# A nanobody against a cupin domain-containing protein from Leisingera aquaemixtae

The surface covered by this nanobody consisted mostly of β-strands, with a few adjoining loop residues, on a cupin domain-containing protein from Leisingera aquaemixtae. It offered an exposed strand edge, acidic side chains and a hydrophobic patch containing a tryptophan. All structures and binding outcomes described here were computed, not measured.

Target sequence: MPQQGCVEVQNDQFGKEHPWHQHDTDETIVVLNGQLLFYWEGGEAICKSGDVIELPRGVRHGSKASFGDVQYLISFANVDFAR

Starting nanobody sequence: QVQLVESGGGLVQAGGSLRLSCAASESARSLNSFGWFRQAPGPEREFVATIYTGNGNTYYRNSVKGRFTISRDNAKNTVYLQMNNMKPEDTAVYYCAASSIFIRGKADAYAYWGQGTQVTVSS

Here is the predicted structure of the unmutated complex.
Amino acid sequence: MPQQGCVEVQNDQFGKEHPWHQHDTDETIVVLNGQLLFYWEGGEAICKSGDVIELPRGVRHGSKASFGDVQYLISFANVDFAR
Amino acid sequence: QVQLVESGGGLVQAGGSLRLSCAASESARSLNSFGWFRQAPGPEREFVATIYTGNGNTYYRNSVKGRFTISRDNAKNTVYLQMNNMKPEDTAVYYCAASSIFIRGKADAYAYWGQGTQVTVSS
Repeated sequence: MPQQGCVEVQNDQFGKEHPWHQHDTDETIVVLNGQLLFYWEGGEAICKSGDVIELPRGVRHGSKASFGDVQYLISFANVDFAR
Repeated sequence: QVQLVESGGGLVQAGGSLRLSCAASESARSLNSFGWFRQAPGPEREFVATIYTGNGNTYYRNSVKGRFTISRDNAKNTVYLQMNNMKPEDTAVYYCAASSIFIRGKADAYAYWGQGTQVTVSS
């Protein structure tokens, strides 16, 4: 279970997509390099270096490296990286 | 249906304080991000502050850190913005906004908006 503050670095090549899915944990996503197209049932946004996404468990979402390679962190617990 | 109603705007002298309230309808309880944006004369709404109910994290525009505090009263379903040490550049229409997720500083991540309340800071 990633609730103990597990952090993952993801490196998505241009065109890579993680289509509609959901998780049973809260997640915090921090874009490190590049741009990530992030979408959910309420809309979509282009997230770039330094952008933070707080994603509640159970929210259906997806992401795509639509603008080139993108690198981002995923935290699987309620870790406050900005504090 | 989600409704957000701002109140508490008005005229304040520089250095003064003002507290804004955003009353949210019961349907807004399913949402997880509540925030304040402002629009001075110009084309874009500017991020001010947000609170994410999932972990309680708050986020602020740098120019308001230490002066403004966002908070939420869950029982009243109301979000507040306490604005202290106000400056003329804080003059704007302030909007309450809500969404199912939070993306820092991105107004287009917010699906629901109030109609705004005017805040004017005189020098």

Residues were numbered sequentially along each chain, not by an antibody scheme. In the starting model, the backbones of binder F102 and R104, in CDR3, paired with target E54 and V52. Binder I101 and I103 lay on the hydrophobic patch around target W40, and binder K106 formed a salt bridge with target D51. CDR1 and CDR2 met the target at P56 and E54. Each candidate was made from the incumbent, the best design up to that point, and compared with it. All changes refer to the binder.

## The centre of CDR3 and the flanking loops

With F102L, predicted binding improved. Leucine in this CDR3 position kept both the backbone hydrogen bonding and the packing that phenylalanine had with target E54, while binder R104 gained a salt bridge to the same glutamate. The smaller side chain may have left room for that ion pair. F102L was carried forward.

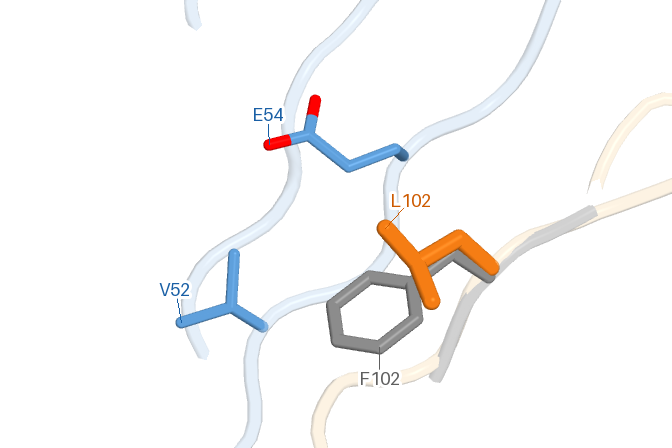
F102L beside target V52 and E54, with the old side chain in gray, the new one in orange and target residues in blue. Only one of the repeated predictions is pictured each time, with dashes for its possible hydrogen bonds; the text follows the consensus of the predictions, so the two can differ.

Given S100T, the candidate was expected to bind less well than the incumbent. Serine at this CDR3 position had hydrogen-bonded to target W40. Threonine retains the hydroxyl and adds a methyl group, but the complex could not be modelled with confidence, so no contact explained the decline. Serine was retained.

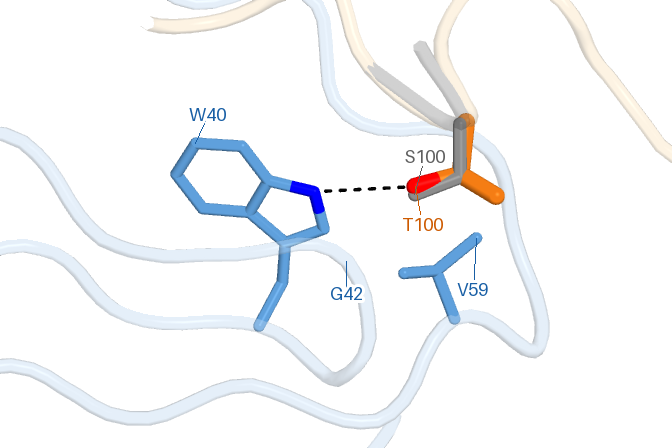
S100T with target W40, G42 and V59.

After Y52V/D108G, predicted binding deteriorated. Binder Y52 in CDR2 had rested against target E54 and P56, whereas D108 in CDR3 had only grazed target E44 and A45. No reliable binding mode emerged. Valine may have been too short to replace the ring, and glycine may have loosened the loop, but the effects could not be separated.

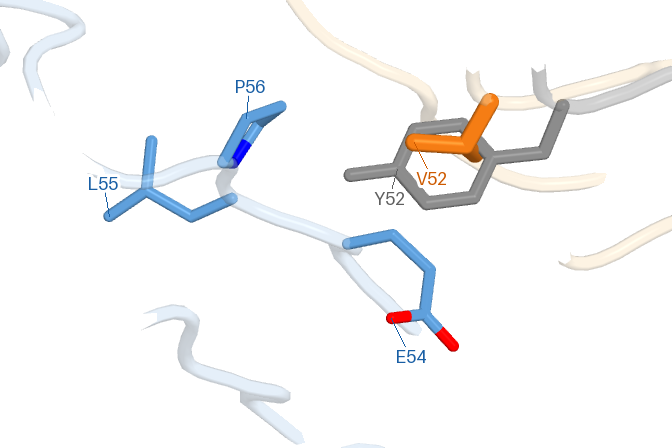
Y52V with target E54, L55 and P56.

Introduced into the incumbent, N32L/Y59L/A109P severely impaired predicted binding. Binder N32 in CDR1 had lain against target P56, while Y59 in CDR2 and A109 in CDR3 had made only glancing contact with target E54 and W40, respectively. The candidate's placement was uncertain. Proline could have distorted CDR3, although either leucine might also have been responsible.

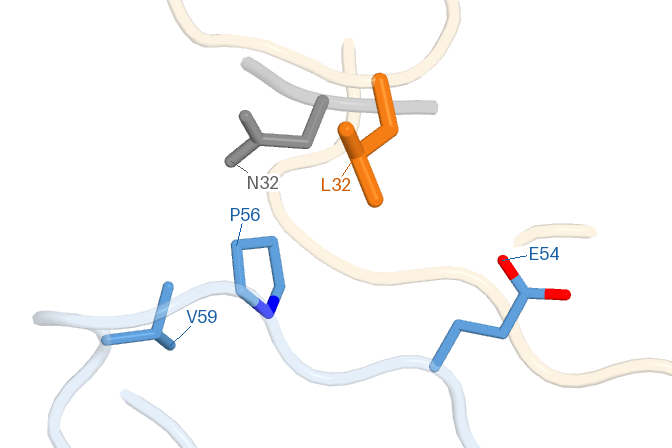
N32L with target E54, P56 and V59.

## The later part of CDR3 and its neighbours

When D108E/A111Q was introduced, the modelled complex was much tighter. Binder D108 had hardly reached target E44 and A45, but the longer glutamate settled against A45. Binder A111 had only brushed target G42, whereas glutamine packed against it and hydrogen-bonded to target W40. Extra reach appeared to turn marginal positions into useful contacts, though neither change was tested alone. This candidate became the incumbent.

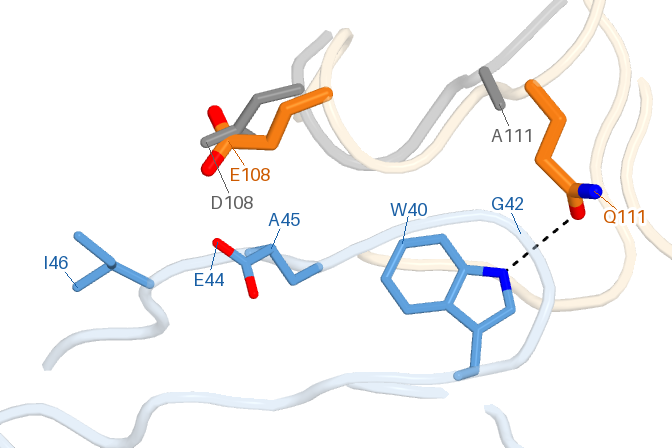
D108E/A111Q with target W40, G42, E44, A45 and I46.

For S100K/L102A/E108Q, predicted binding suffered greatly. Lysine exchanged the serine's hydrogen bond to target W40 for a salt bridge with target E41. Alanine kept the backbone pairing and packing at target E54, and glutamine still lay on target A45. Elsewhere, binder Q111 lost its hydrogen bond to W40. The new ion pair seemingly could not make up for the polar contacts lost at the tryptophan.

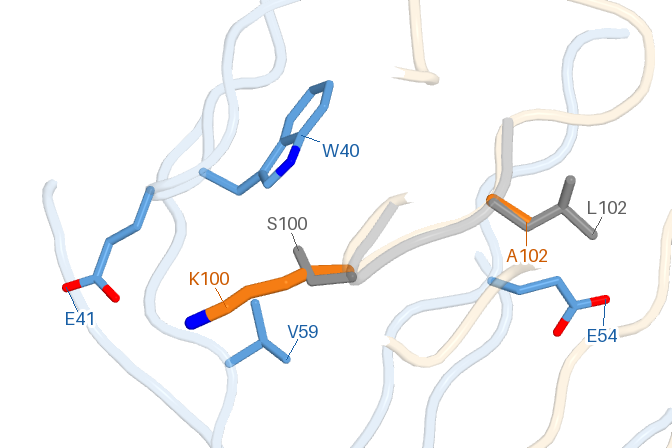
L102A and S100K with target W40, E41, E54 and V59.

With E108F, the candidate was expected to fall far short of the incumbent. Phenylalanine contacted target A45 as glutamate had, but other parts of CDR3 lost their hold. Binder I103 no longer packed on target C47, nor K106 on target D51, and the bond from Q111 to target W40 disappeared. Because this change stood alone, it suggested that a bulky ring here unsettled the surrounding loop.

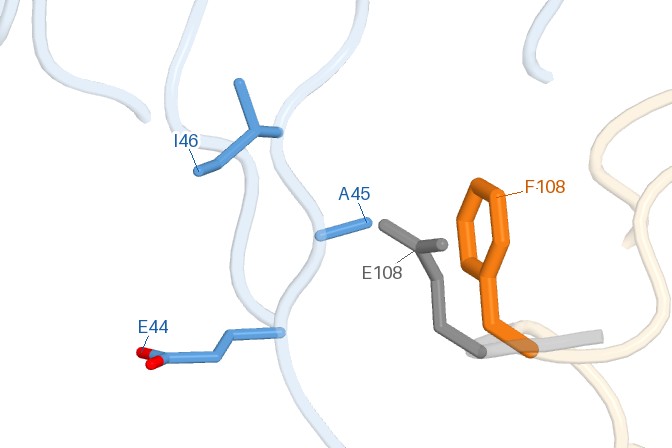
E108F with target E44, A45 and I46.

Predicted binding after L102R/A107P/E108D deteriorated sharply. Arginine preserved the leucine's contacts with target E54 and added a salt bridge, and binder K106 gained a hydrogen bond to the backbone of target I46. Position 107 made no lasting contact as alanine or proline. Aspartate at 108 gave up the packing on target A45 and merely skimmed that area. The shorter acid or the proline's backbone constraint may have outweighed the polar gains.

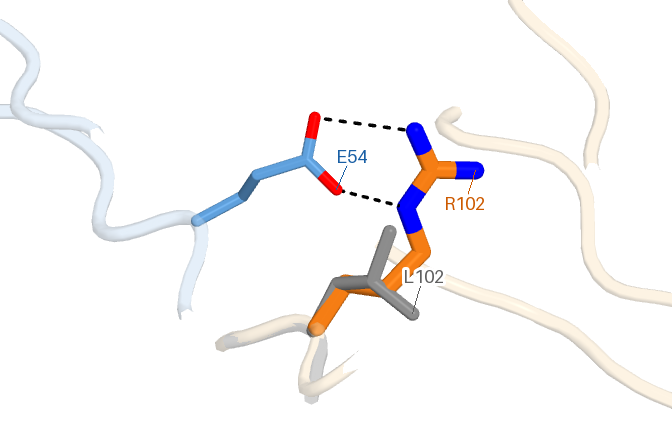
L102R beside target E54.

Swapped into the incumbent, I101Y/Q111L greatly impaired modelled binding. Binder I101 had nestled among target F38, W40 and P56, and Q111 had engaged target W40 and G42. The new complex could not be placed reliably. Tyrosine may have been too large for the hydrophobic site, and leucine has no polar group to reproduce the glutamine's hydrogen bond.

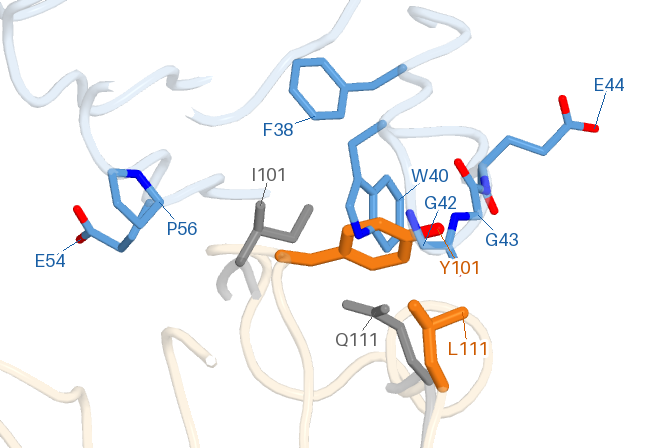
I101Y/Q111L laid onto the earlier design's pose, with target F38, W40, G42, E54 and P56 among the residues drawn.

When Y52K/E108I was introduced, the predicted complex was weaker. Lysine in CDR2 stayed against target E54 and formed a salt bridge with it, but lacked the tyrosine's contact with target P56. Isoleucine still rested on target A45. Binder S100 and Q111 both lost their hydrogen bonds to target W40, and K106 lost its packing on target D51. Again, an added ion pair apparently failed to offset losses elsewhere.

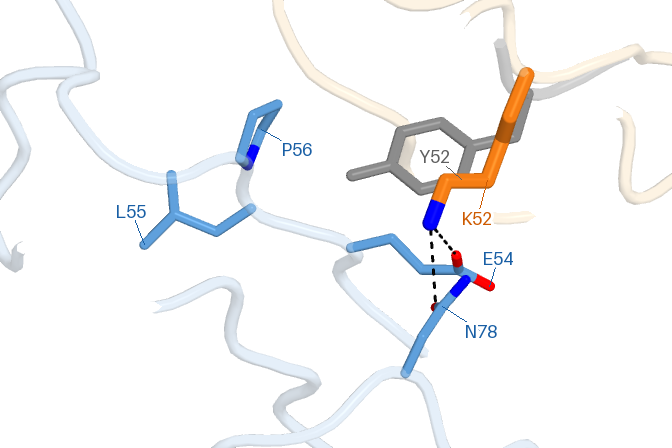
Y52K with target E54, L55, P56 and N78.

In the case of K106H/E108H/Q111L, predicted binding suffered heavily. These CDR3 positions had supplied the salt bridge to target D51, the packing on target A45 and the contacts with target W40 and G42. No dependable arrangement was found for the candidate. Histidine, shorter than lysine and mostly uncharged, would be a poor partner for the aspartate, but the other changes could have mattered as much.

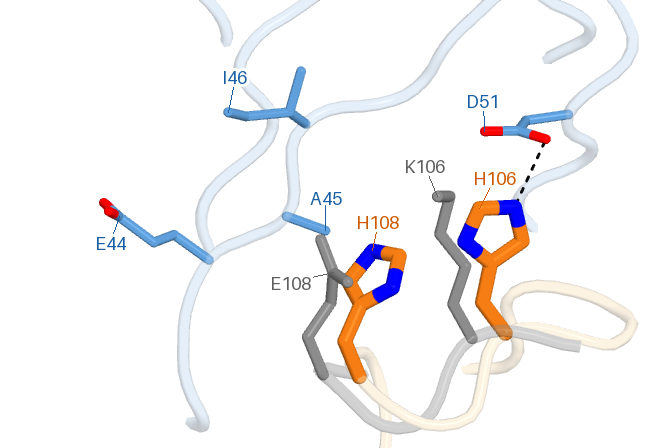
K106H and E108H with target E44, A45, I46 and D51.

## CDR3 around the target tryptophan

Given S99R/I103L/R104S, the candidate was expected to bind far less well than the incumbent. Binder S99 had scarcely touched target W40, while I103 had packed among target W40, C47 and I53. Binder R104 had paired with and rested on target V52, and formed a salt bridge with target E54. The binding mode was unresolved. Serine could not supply that charge, and crowding at 99 or altered branching at 103 may have added to the cost.

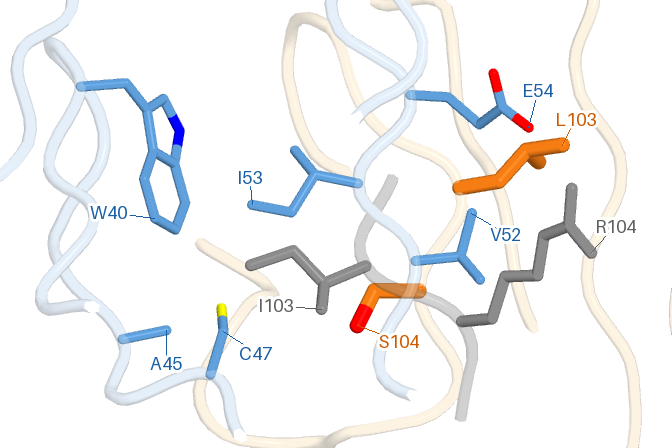
I103L and R104S laid onto the earlier design's pose, with target W40, C47, V52, I53 and E54 among the residues drawn.

Modelled binding after L31I/S100D/Q111N was much poorer. Position 31 in CDR1 had no persistent target contact before or after. Aspartate at 100 lost the hydrogen bond to target W40 and only brushed W40, P56 and V59. The shorter asparagine at 111 stayed on target G42 but bonded to its backbone instead of to W40. Losing these bonds to the tryptophan, and placing a charge beside hydrophobic residues, plausibly accounted for the decline.

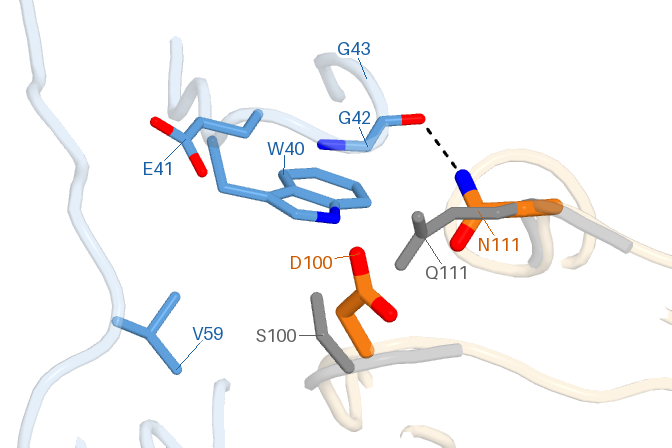
Q111N and S100D with target W40, E41, G42, G43 and V59.

Placed in the incumbent, S99Y/E108I strongly impaired predicted binding. Binder S99 had sat at the fringe of target W40, and E108 against target A45. The model gave no trustworthy orientation. E108I had also appeared in a candidate with a milder decline, which cast some suspicion on the large tyrosine without isolating it.

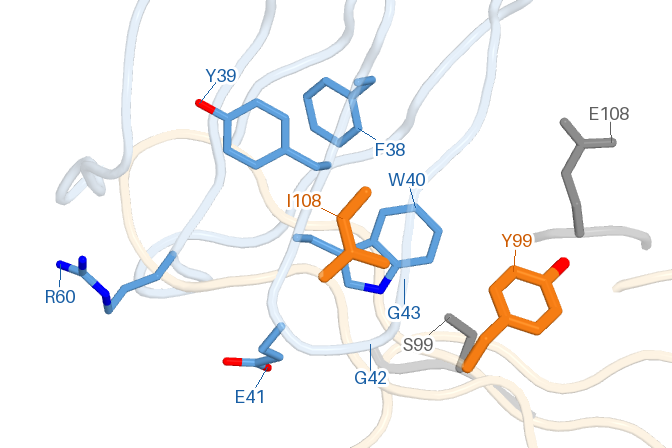
E108I/S99Y laid onto the earlier design's pose, with target F38, Y39, W40, E41 and G42 among the residues drawn.

When S99N was introduced, the predicted complex was much weaker. Asparagine both packed against target W40 and hydrogen-bonded to it, where serine had made almost no contact. The contacts therefore did not explain the result. Together with the arginine and tyrosine candidates, it suggested that this position near the base of CDR3 had little tolerance for a larger residue.

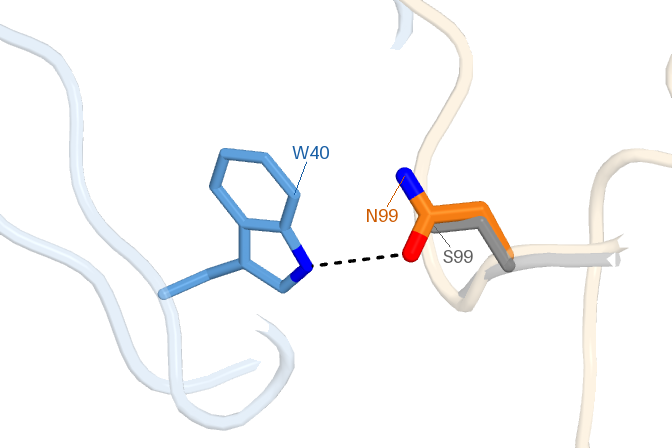
S99N beside target W40.

## CDR1, CDR2 and the strand edge

With L31M/G54V/S100T, predicted binding improved. Methionine at 31, like leucine, made no stable contact with the target. In CDR2, binder G54 had made none either, but valine reached target P56, a natural partner for a small hydrophobic group. Threonine at 100 kept the hydrogen bond to target W40. Since S100T alone had been unfavorable in an earlier incumbent, the valine was a plausible but unproven source of the gain. All three changes were carried forward.

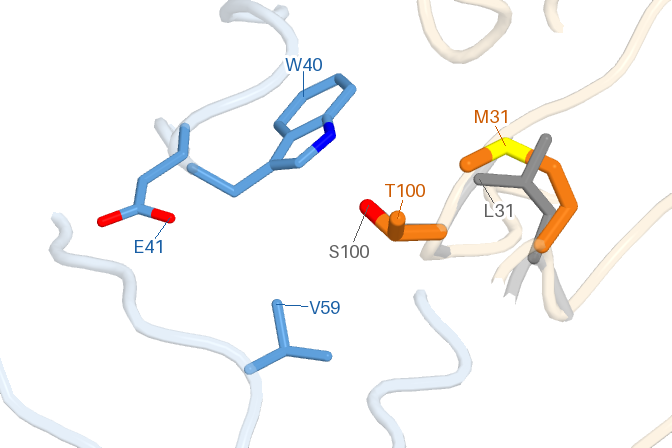
S100T and L31M, shown with target W40, E41 and V59.

Given N32Q/L102T, the candidate was expected to fall well short of the incumbent. Glutamine in CDR1 still lay against target P56, and threonine kept the backbone pairing and packing at target E54. Binder I103 gained contact with target W40, but binder V54 left P56 and Q111 lost its bond to W40. The substitutions may have shifted the loops enough to disturb contacts beyond their own sites.

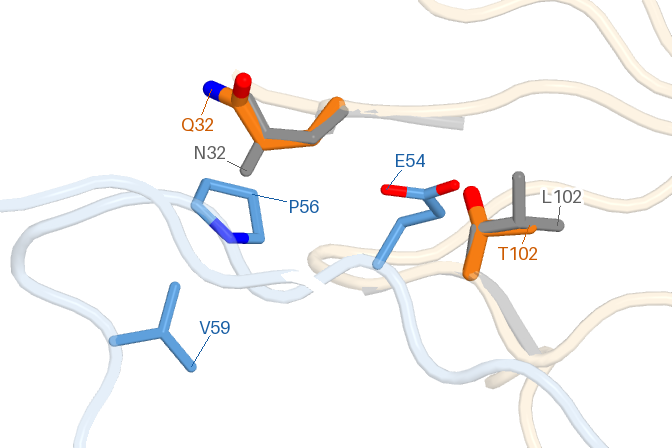
L102T and N32Q with target E54, P56 and V59.

Predicted binding after S99L/L102A deteriorated greatly. Binder S99 had been only marginally in contact with target W40, and L102 had paired with and packed on target E54. The candidate could not be confidently positioned. The result fitted the apparent intolerance of larger residues at 99, although the smaller side chain at 102 may have contributed.

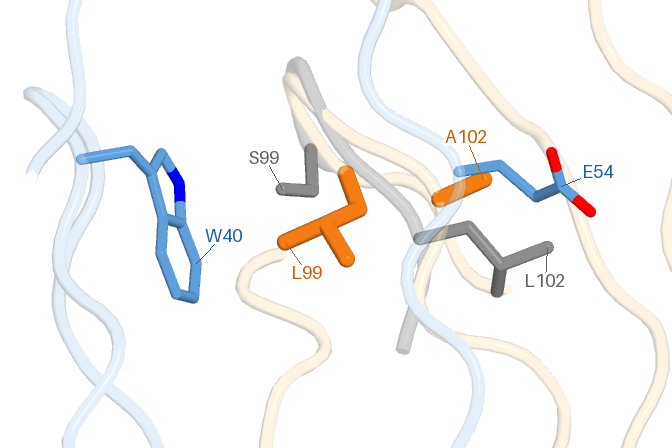
L102A and S99L with target W40 and E54.

Swapped into the incumbent, Y52M/L102K/R104N severely impaired predicted binding. Methionine in CDR2 retained the tyrosine's packing on target E54 and P56. Lysine at 102 kept the leucine's contacts and added a salt bridge to E54, while asparagine at 104 stayed paired with target V52 but gave up the arginine's bridge to E54. Binder A109 gained packing on target W40, but binder V54 lost target P56 and Q111 lost its bond to W40. Relocating the positive charge apparently did not preserve the wider interface.

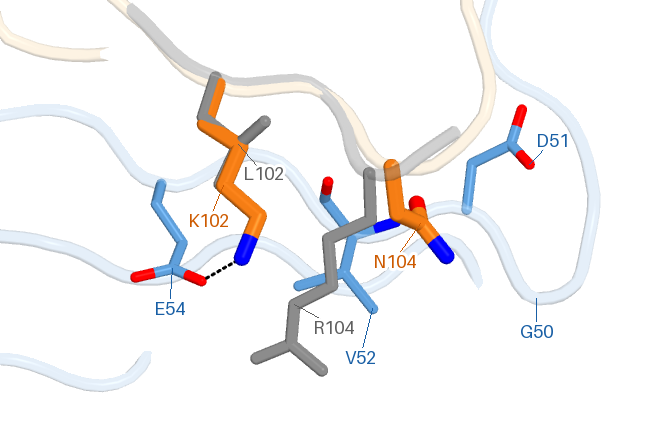
L102K and R104N with target G50, D51, V52 and E54.

## The interface as a whole

The best design carried L31M/G54V/S100T/F102L/D108E/A111Q. Its interface was modelled with confidence, and it was predicted to bind far better than the starting nanobody.

Final nanobody sequence: QVQLVESGGGLVQAGGSLRLSCAASESARSMNSFGWFRQAPGPEREFVATIYTVNGNTYYRNSVKGRFTISRDNAKNTVYLQMNNMKPEDTAVYYCAASTILIRGKAEAYQYWGQGTQVTVSS

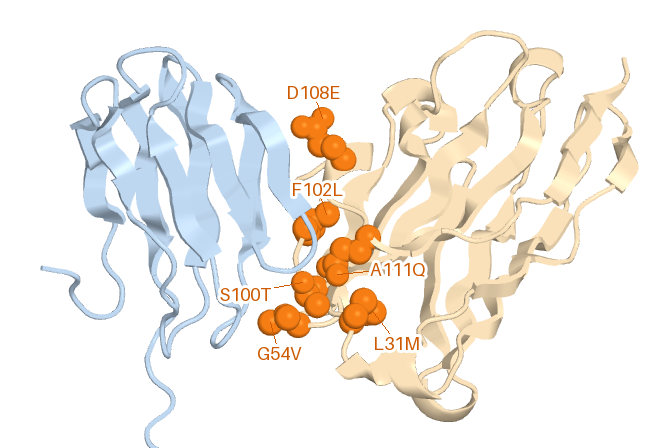
The whole final complex, with the target in pale blue, the binder in pale orange and the side chains that differ from the start as orange spheres.

The predictions favored a CDR3 whose backbone at 102 and 104 paired with target E54 and V52, with leucine at 102 and the positive charges of R104 and K106 facing target E54 and D51. They favored keeping binder I101 on target F38, W40 and P56, and I103 on target C47 and I53. Target P56 was also covered by binder N32, Y52 and V54. Around target W40, the preferred designs had a small hydroxyl-bearing residue at 100 and a glutamine at 111, long enough to hydrogen-bond to the tryptophan while resting on target G42. Glutamate was favored at 108, although it was not among the final model's main contacts. Many of these preferences came from combined changes and remained inferences.

The predictions argued against enlarging binder S99, placing an aromatic ring at 108 or a charge at 100, and shortening or removing the amide side chain at 111. Candidates with new salt bridges from positions 52, 100 or 102 all fared worse. Added contacts were favored only where the strand pairing and the hydrogen bonds to target W40 survived, and even then they did not guarantee better predicted binding.